Mutating a minibinder against a PTS dihydroxyacetone transporter

The target is a PTS dihydroxyacetone transporter from Bacillales, or possibly one domain of it.

Target sequence: MESMELASFQIISTVGGARSKITEALQCARQRNFTEAYQKIDEANEFLKEGHKNHVDLIQKEADGQEIPFSMLFMHAEDQFMSVYLLRDIAYEMIAMWKEIK

Starting binder sequence: SMMELYFSLIRQAYGEIYEELLIVAEELRKRMSGKEAKTIDEQIAAVDKLLNADEPDKIKITAALRKLHRSLRKIAKQ

The two are predicted to dock like this:
């Protein structure tokens, strides 16, 4: 049971890193530093890949017959993933938009 | 309660996306027609209402955020 919470904390941490990089990318784009903005998105994608890998490991344990207990922390980790994927998808479009503004 | 914590975390996570879209909306204000500004304001109000609901629904919030994003993208491209 503690391993589920540890895994959830690890997922939240890597998703948090991705969110921070996307926020930085948007700040760079607002300042018209577009090369750096895309570099920040690339860094965010590496964080998301790490978080996804941890998430897939939990899914594999369930498929192998291990019990995966429900917890509010795990639900929070799932919601963080969904919100950051949405933010990243929108961020690509927002960077393109800043390029077009003036 | 645990449900109140869960709802608070939904507001926090999706609220961050909303804040970024508000920054974009303010930057694009000079390019909006009166009709476009009214549409954006209505879409902002819709997101705000969903985020402040007692039991925020992440599916409805996501849909409202994507709608606002699509509208802002159209304005940016004109």
């Amino acid at each position: 049971m503690e391993s589920m919470e540890l895994a959830s904390f690890q997922i939240i941490s890597t998703v948090g890193g991705a969110r921070s990089k996307i926020t930085e990318a948007l700040q760079c784009a607002r300042q018209r530093n577009f090369t750096e903005a895309y570099q920040k998105i690339d860094e965010a994608n590496e964080f998301l890949k790490e978080g996804h890998k941890n998430h897939v490991d939990l899914i594999q344990k369930e498929a192998d017959g291990q019990e995966i207990p429900f917890s509010m922390l795990f639900m929070h980790a799932e919601d963080q993933f969904m919100s950051v994927y949405l933010l990243r998808d929108i961020a690509y479009e927002m960077i393109a938009m800043w390029k077009e503004i003036k | 309660s645990m449900m109140e914590l869960y709802f608070s975390l939904i507001r926090q996570a999706y609220g961050e996306i909303y804040e970024e879209l508000l920054i974009v909306a303010e930057e694009l204000r000079k390019r909006m027609s009166g009709k476009e500004a009214k549409t954006i304001d209505e879409q902002i109000a819709a997101v705000d209402k969903l985020l402040n609901a007692d039991e925020p629904d992440k599916i409805k919030i996501t849909a409202a955020l994507r709608k606002l994003h699509r509208s802002l993208r159209k304005i940016a491209k004109q």

All structures and effects on binding described here are predicted by computation, and none has been measured.

The first step, L21F in the binder's helix 1, is predicted to be neutral. Leu21 only grazes the target's Ile90 and Met94, whereas the larger phenylalanine packs against both. Elsewhere, the binder's Met2 and Tyr6 lose contact with the target's Met72 and Met75, respectively, and its Glu16 loses a salt bridge to the target's Arg19. The gains and losses may cancel, and Leu21 stays.

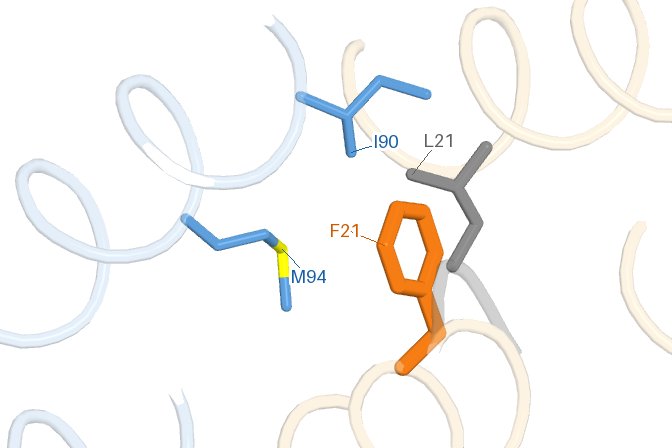
L21F beside the target's Ile90 and Met94, with the old side chain in gray, the new one in orange and target residues in blue. Each close-up shows one of several predicted models, with close polar atoms joined by dashes; only those that persist from model to model count as bonds in the text.

I23L, also in helix 1, is predicted to be tolerated, without any gain. Ile23 rests against the target's Arg30, while leucine, the same size but branched differently, hardly reaches it. Close packing here seems to contribute little, and the mutation is not kept.

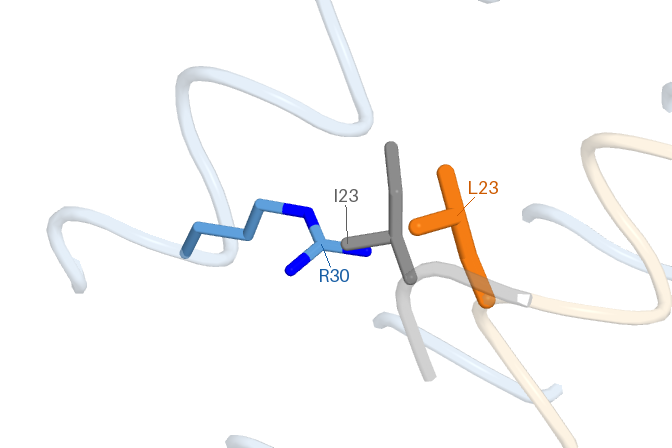
I23L with the target's Arg30.

E20D is expected to hurt binding. Glu20, in the binder's helix 1, lies against the target's Leu26 and Met94 and forms a salt bridge with its Arg30. The aspartate variant cannot be placed reliably on the target, so its contacts are unknown. Aspartate keeps the negative charge but is one methylene shorter, which suggests that reach matters here. Glu20 is retained.

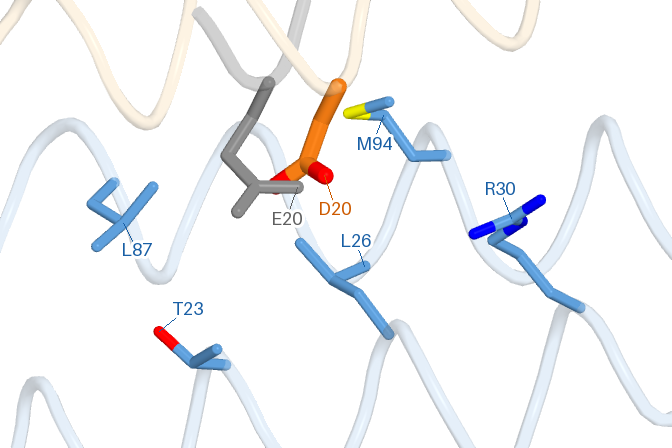
E20D among the target's Leu26, Arg30 and Met94.

The same substitution two turns along the helix, E27D, is predicted to be deleterious. The binder's Glu27 packs against the target's Trp98 and Ile101, and no dependable model of the complex emerges with aspartate. The methylenes of a glutamate can serve as a small nonpolar surface, and the shorter side chain may offer too little of it. The starting design remains the best design so far.

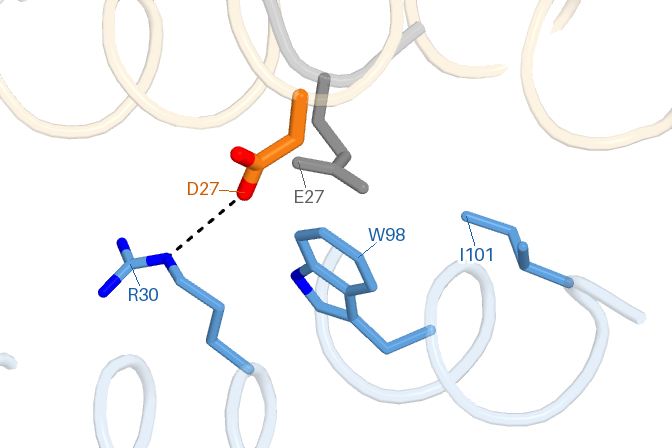
E27D near the target's Trp98 and Ile101.

The next step, E20K, is predicted to be damaging. The binding arrangement is too uncertain to assign contacts to lysine, but the mutation would put a positive charge where the binder's Glu20 pairs with the target's Arg30. Since a short acid and a long base both fare worse, position 20 probably needs length and negative charge together. Glutamate stays.

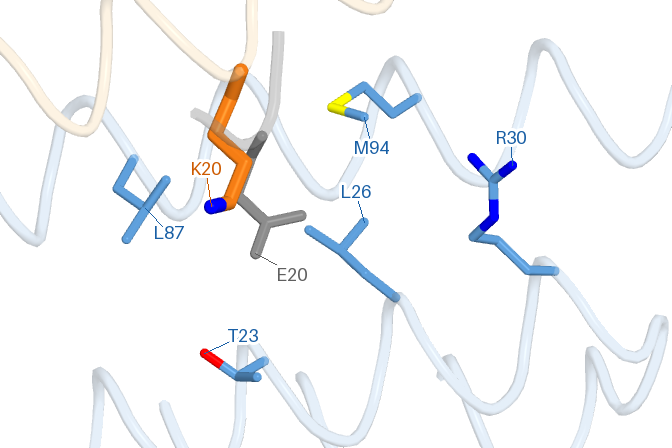
E20K with the target's Leu26, Arg30 and Met94.

A13E, in helix 1, is expected to make little difference. The binder's small Ala13 makes only glancing contact with the target's Arg19, Gln80 and Ser83. Glutamate extends to pack against Gln80 and hydrogen bond with it. A polar group must give up bonds to water to make such a contact, which may explain why nothing is gained. Ala13 is kept.

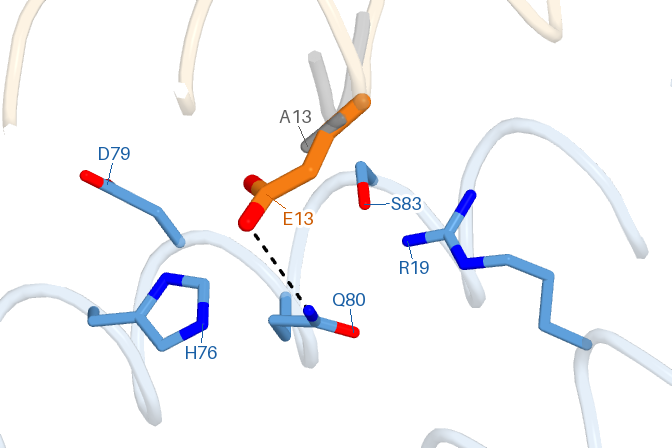
A13E among the target's Arg19, Gln80 and Ser83.

Near the start of helix 1, M2V is predicted to be tolerated. The binder's Met2 sits against the target's Met72, and the shorter valine does too. Either hydrophobic side chain appears adequate for this contact, and the best design so far is unchanged.

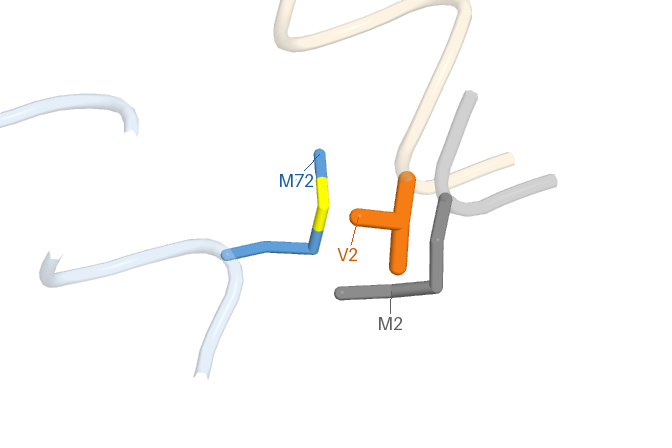
M2V beside the target's Met72.

In the binder's helix 3, the prediction for T62E is neutral. Thr62 just brushes the target's Leu86, and the longer glutamate packs against it. Any benefit from that closer contact may be offset by bringing a charge near a nonpolar side chain. Thr62 remains.

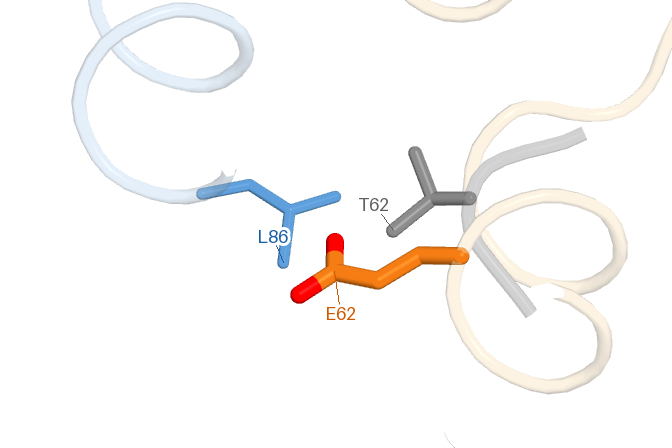
T62E with the target's Leu86.

Back in helix 1, E27Q is predicted to be tolerated. Glutamine touches the target's Trp98 and Ile101 more lightly than the binder's Glu27 does. It keeps the length of glutamate and drops the charge, whereas aspartate does the reverse and is expected to hurt. The comparison suggests that length matters more than charge at position 27. With no gain, Glu27 stays.

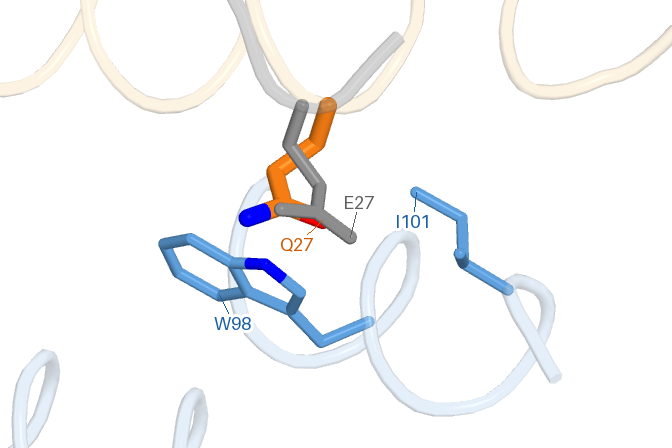
E27Q beside the target's Trp98 and Ile101.

A13Q is expected neither to help nor to hurt. Glutamine packs against the target's Gln80, which the binder's Ala13 only skims, but lacks the hydrogen bond seen with glutamate. Alanine, glutamate and glutamine all fare alike, so contact with Gln80 seems to be worth little. The mutation is set aside.

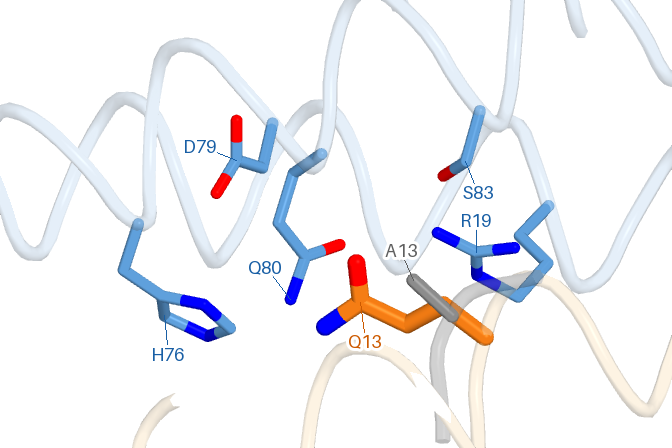
A13Q near the target's Arg19, Gln80 and Ser83.

The following step, I10L in helix 1, is predicted to be neutral. Both the binder's Ile10 and its replacement make only marginal contact with the target's Asp79. Exchanging one aliphatic shape for another presumably offers a carboxylate nothing new, and Ile10 is retained.

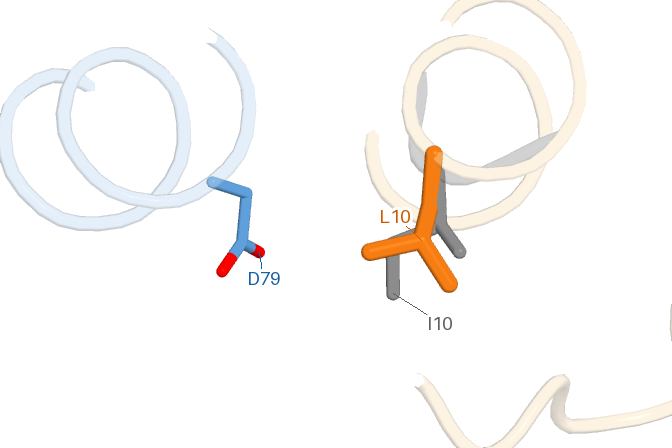
I10L with the target's Asp79.

L65F, in helix 3, is predicted to be tolerated. The binder's Leu65 lies against the target's Leu86, while phenylalanine finds no consistent partner on the target. Losing this contact carries no evident cost, which suggests that it is dispensable. The best design so far keeps Leu65.

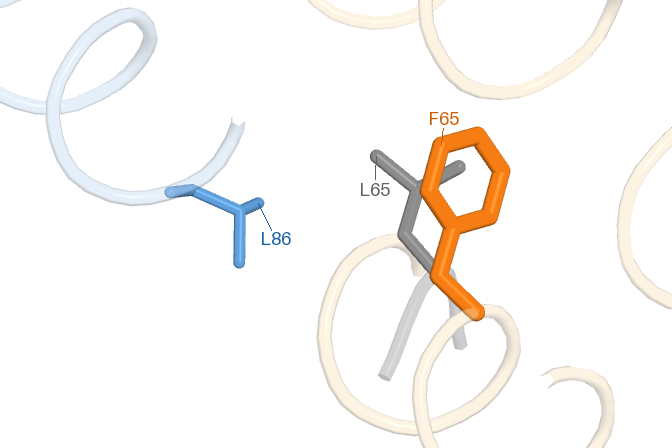
L65F near the target's Leu86.

For R31F, far along helix 1, the expected effect is neutral. The binder's Arg31 is at the fringe of the target's Glu100 and Ile101, and phenylalanine settles against Ile101. An aromatic ring suits that nonpolar neighbor, but the contact may be too peripheral to matter. Arg31 stays.

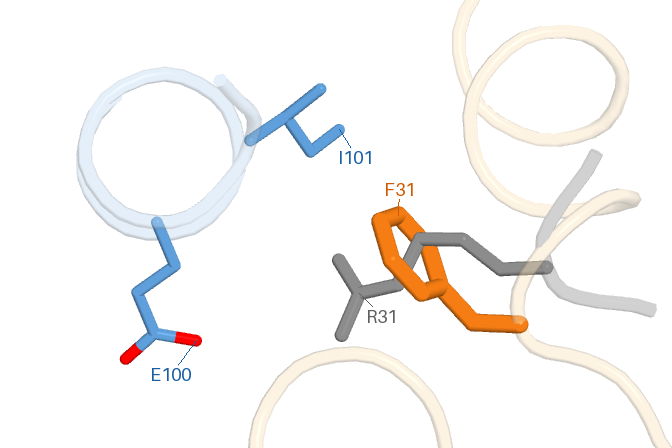
R31F beside the target's Glu100 and Ile101.

I17V, in the middle of helix 1, is predicted to be tolerated. The binder's Ile17 contacts the target's Ser83, Leu86 and Leu87. Valine, one carbon smaller, lets go of the serine but holds both leucines, so the nonpolar contacts may be the more useful ones. The mutation is not carried forward.

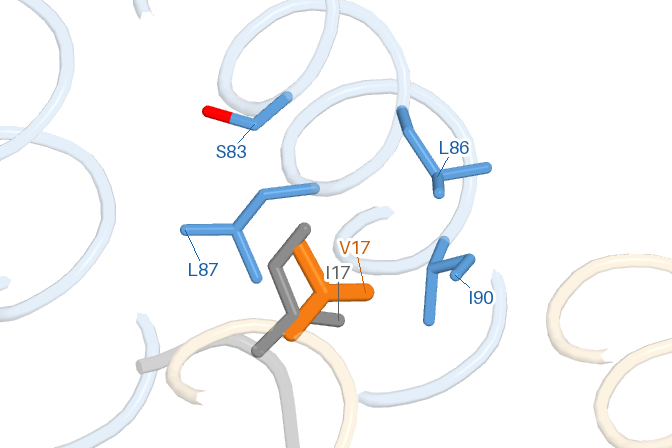
I17V among the target's Ser83, Leu86 and Leu87.

Y6R, early in helix 1, is predicted to be strongly advantageous. The binder's Tyr6 packs against the target's Met72, Met75 and Asp79 and hydrogen bonds to that aspartate. Arginine preserves the packing on both methionines and makes a salt bridge with Asp79. Nearby, the binder's Met3 now meets the target's Met72, and its Ile10 closes in on the target's Asp79.

Arginine probably suits this site because its aliphatic stem can lie along the methionines while its positive tip pairs with the acid. The new neighboring contacts may share in the large gain, so it cannot be assigned to the salt bridge alone. This variant becomes the best design so far.

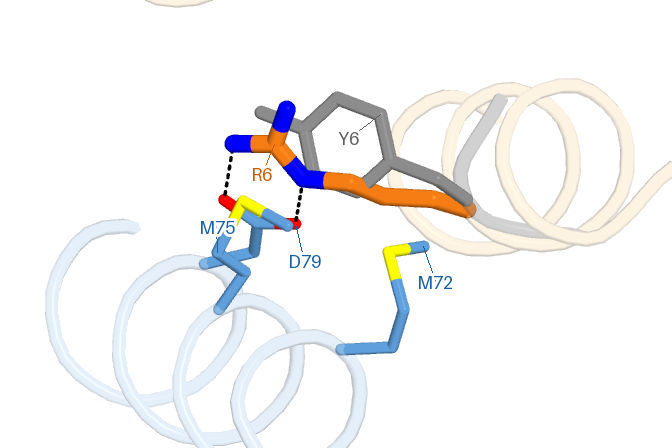
Y6R with the target's Met72, Met75 and Asp79.

Made on the design carrying Arg6, H69I in helix 3 is expected to help. The binder's His69 rests on the target's Ile90 and Glu93, and isoleucine keeps both while also reaching the target's Met97. Some packing is lost elsewhere, between binder Leu65 and target Leu86 and between binder Arg73 and target Glu93. A likely reading is that a branched hydrocarbon matches this largely nonpolar patch better than a polar imidazole does, by enough to outweigh those losses. The best design so far now carries both mutations.

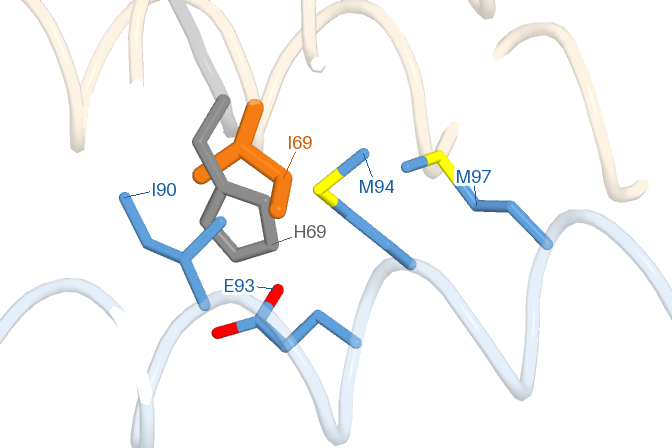
H69I among the target's Ile90, Glu93 and Met97.

On that background, V24L in helix 1 is predicted to be neutral. The binder's Val24 here packs against the target's Met97 and Trp98, and leucine extends the contact to the target's Met94. The contacts do not explain why this brings no benefit. Val24 is kept.

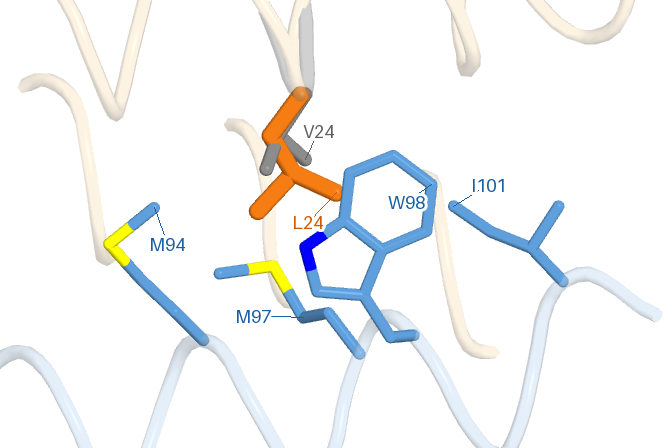
V24L beside the target's Met94, Met97 and Trp98.

The best design overall is Y6R+H69I. It is predicted to be far better than the starting design, and its interface is modelled with confidence.

Final binder sequence: SMMELRFSLIRQAYGEIYEELLIVAEELRKRMSGKEAKTIDEQIAAVDKLLNADEPDKIKITAALRKLIRSLRKIAKQ

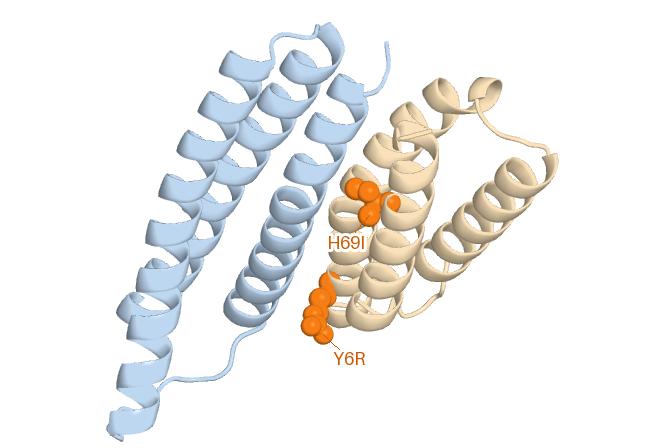
The whole final complex, with the target in pale blue, the binder in pale orange and the binder's Arg6 and Ile69 as orange spheres.

For this target, the predictions favor a binder whose helices 1 and 3 cover a surface rich in methionine and leucine while pairing with the charges along it. The clearest preferences are at binder position 6, for a long, positive side chain that spans the target's Met72 and Met75 to reach Asp79, and at position 69, for a branched hydrophobic one against the target's Ile90 and Met97. Position 20 favors glutamate opposite the target's Arg30, and position 27 favors the length of glutamate or glutamine beside the target's Trp98 and Ile101.

Around these, binder positions 2, 17, 21 and 24 supply nonpolar packing and accept the hydrophobic alternatives tried. The final model also has salt bridges from the binder's Glu16, Lys58, Arg66 and Arg73 to the target's Arg19, Asp79, Asp89 and Glu93, respectively, although no step mutates those positions. The predictions argue against shortening the binder's Glu20 or Glu27 to aspartate and against reversing the charge at position 20. They also give little reason to enlarge binder residues 13, 21, 24, 31 or 62 merely to add contact, since the larger side chains tried there bring no expected gain.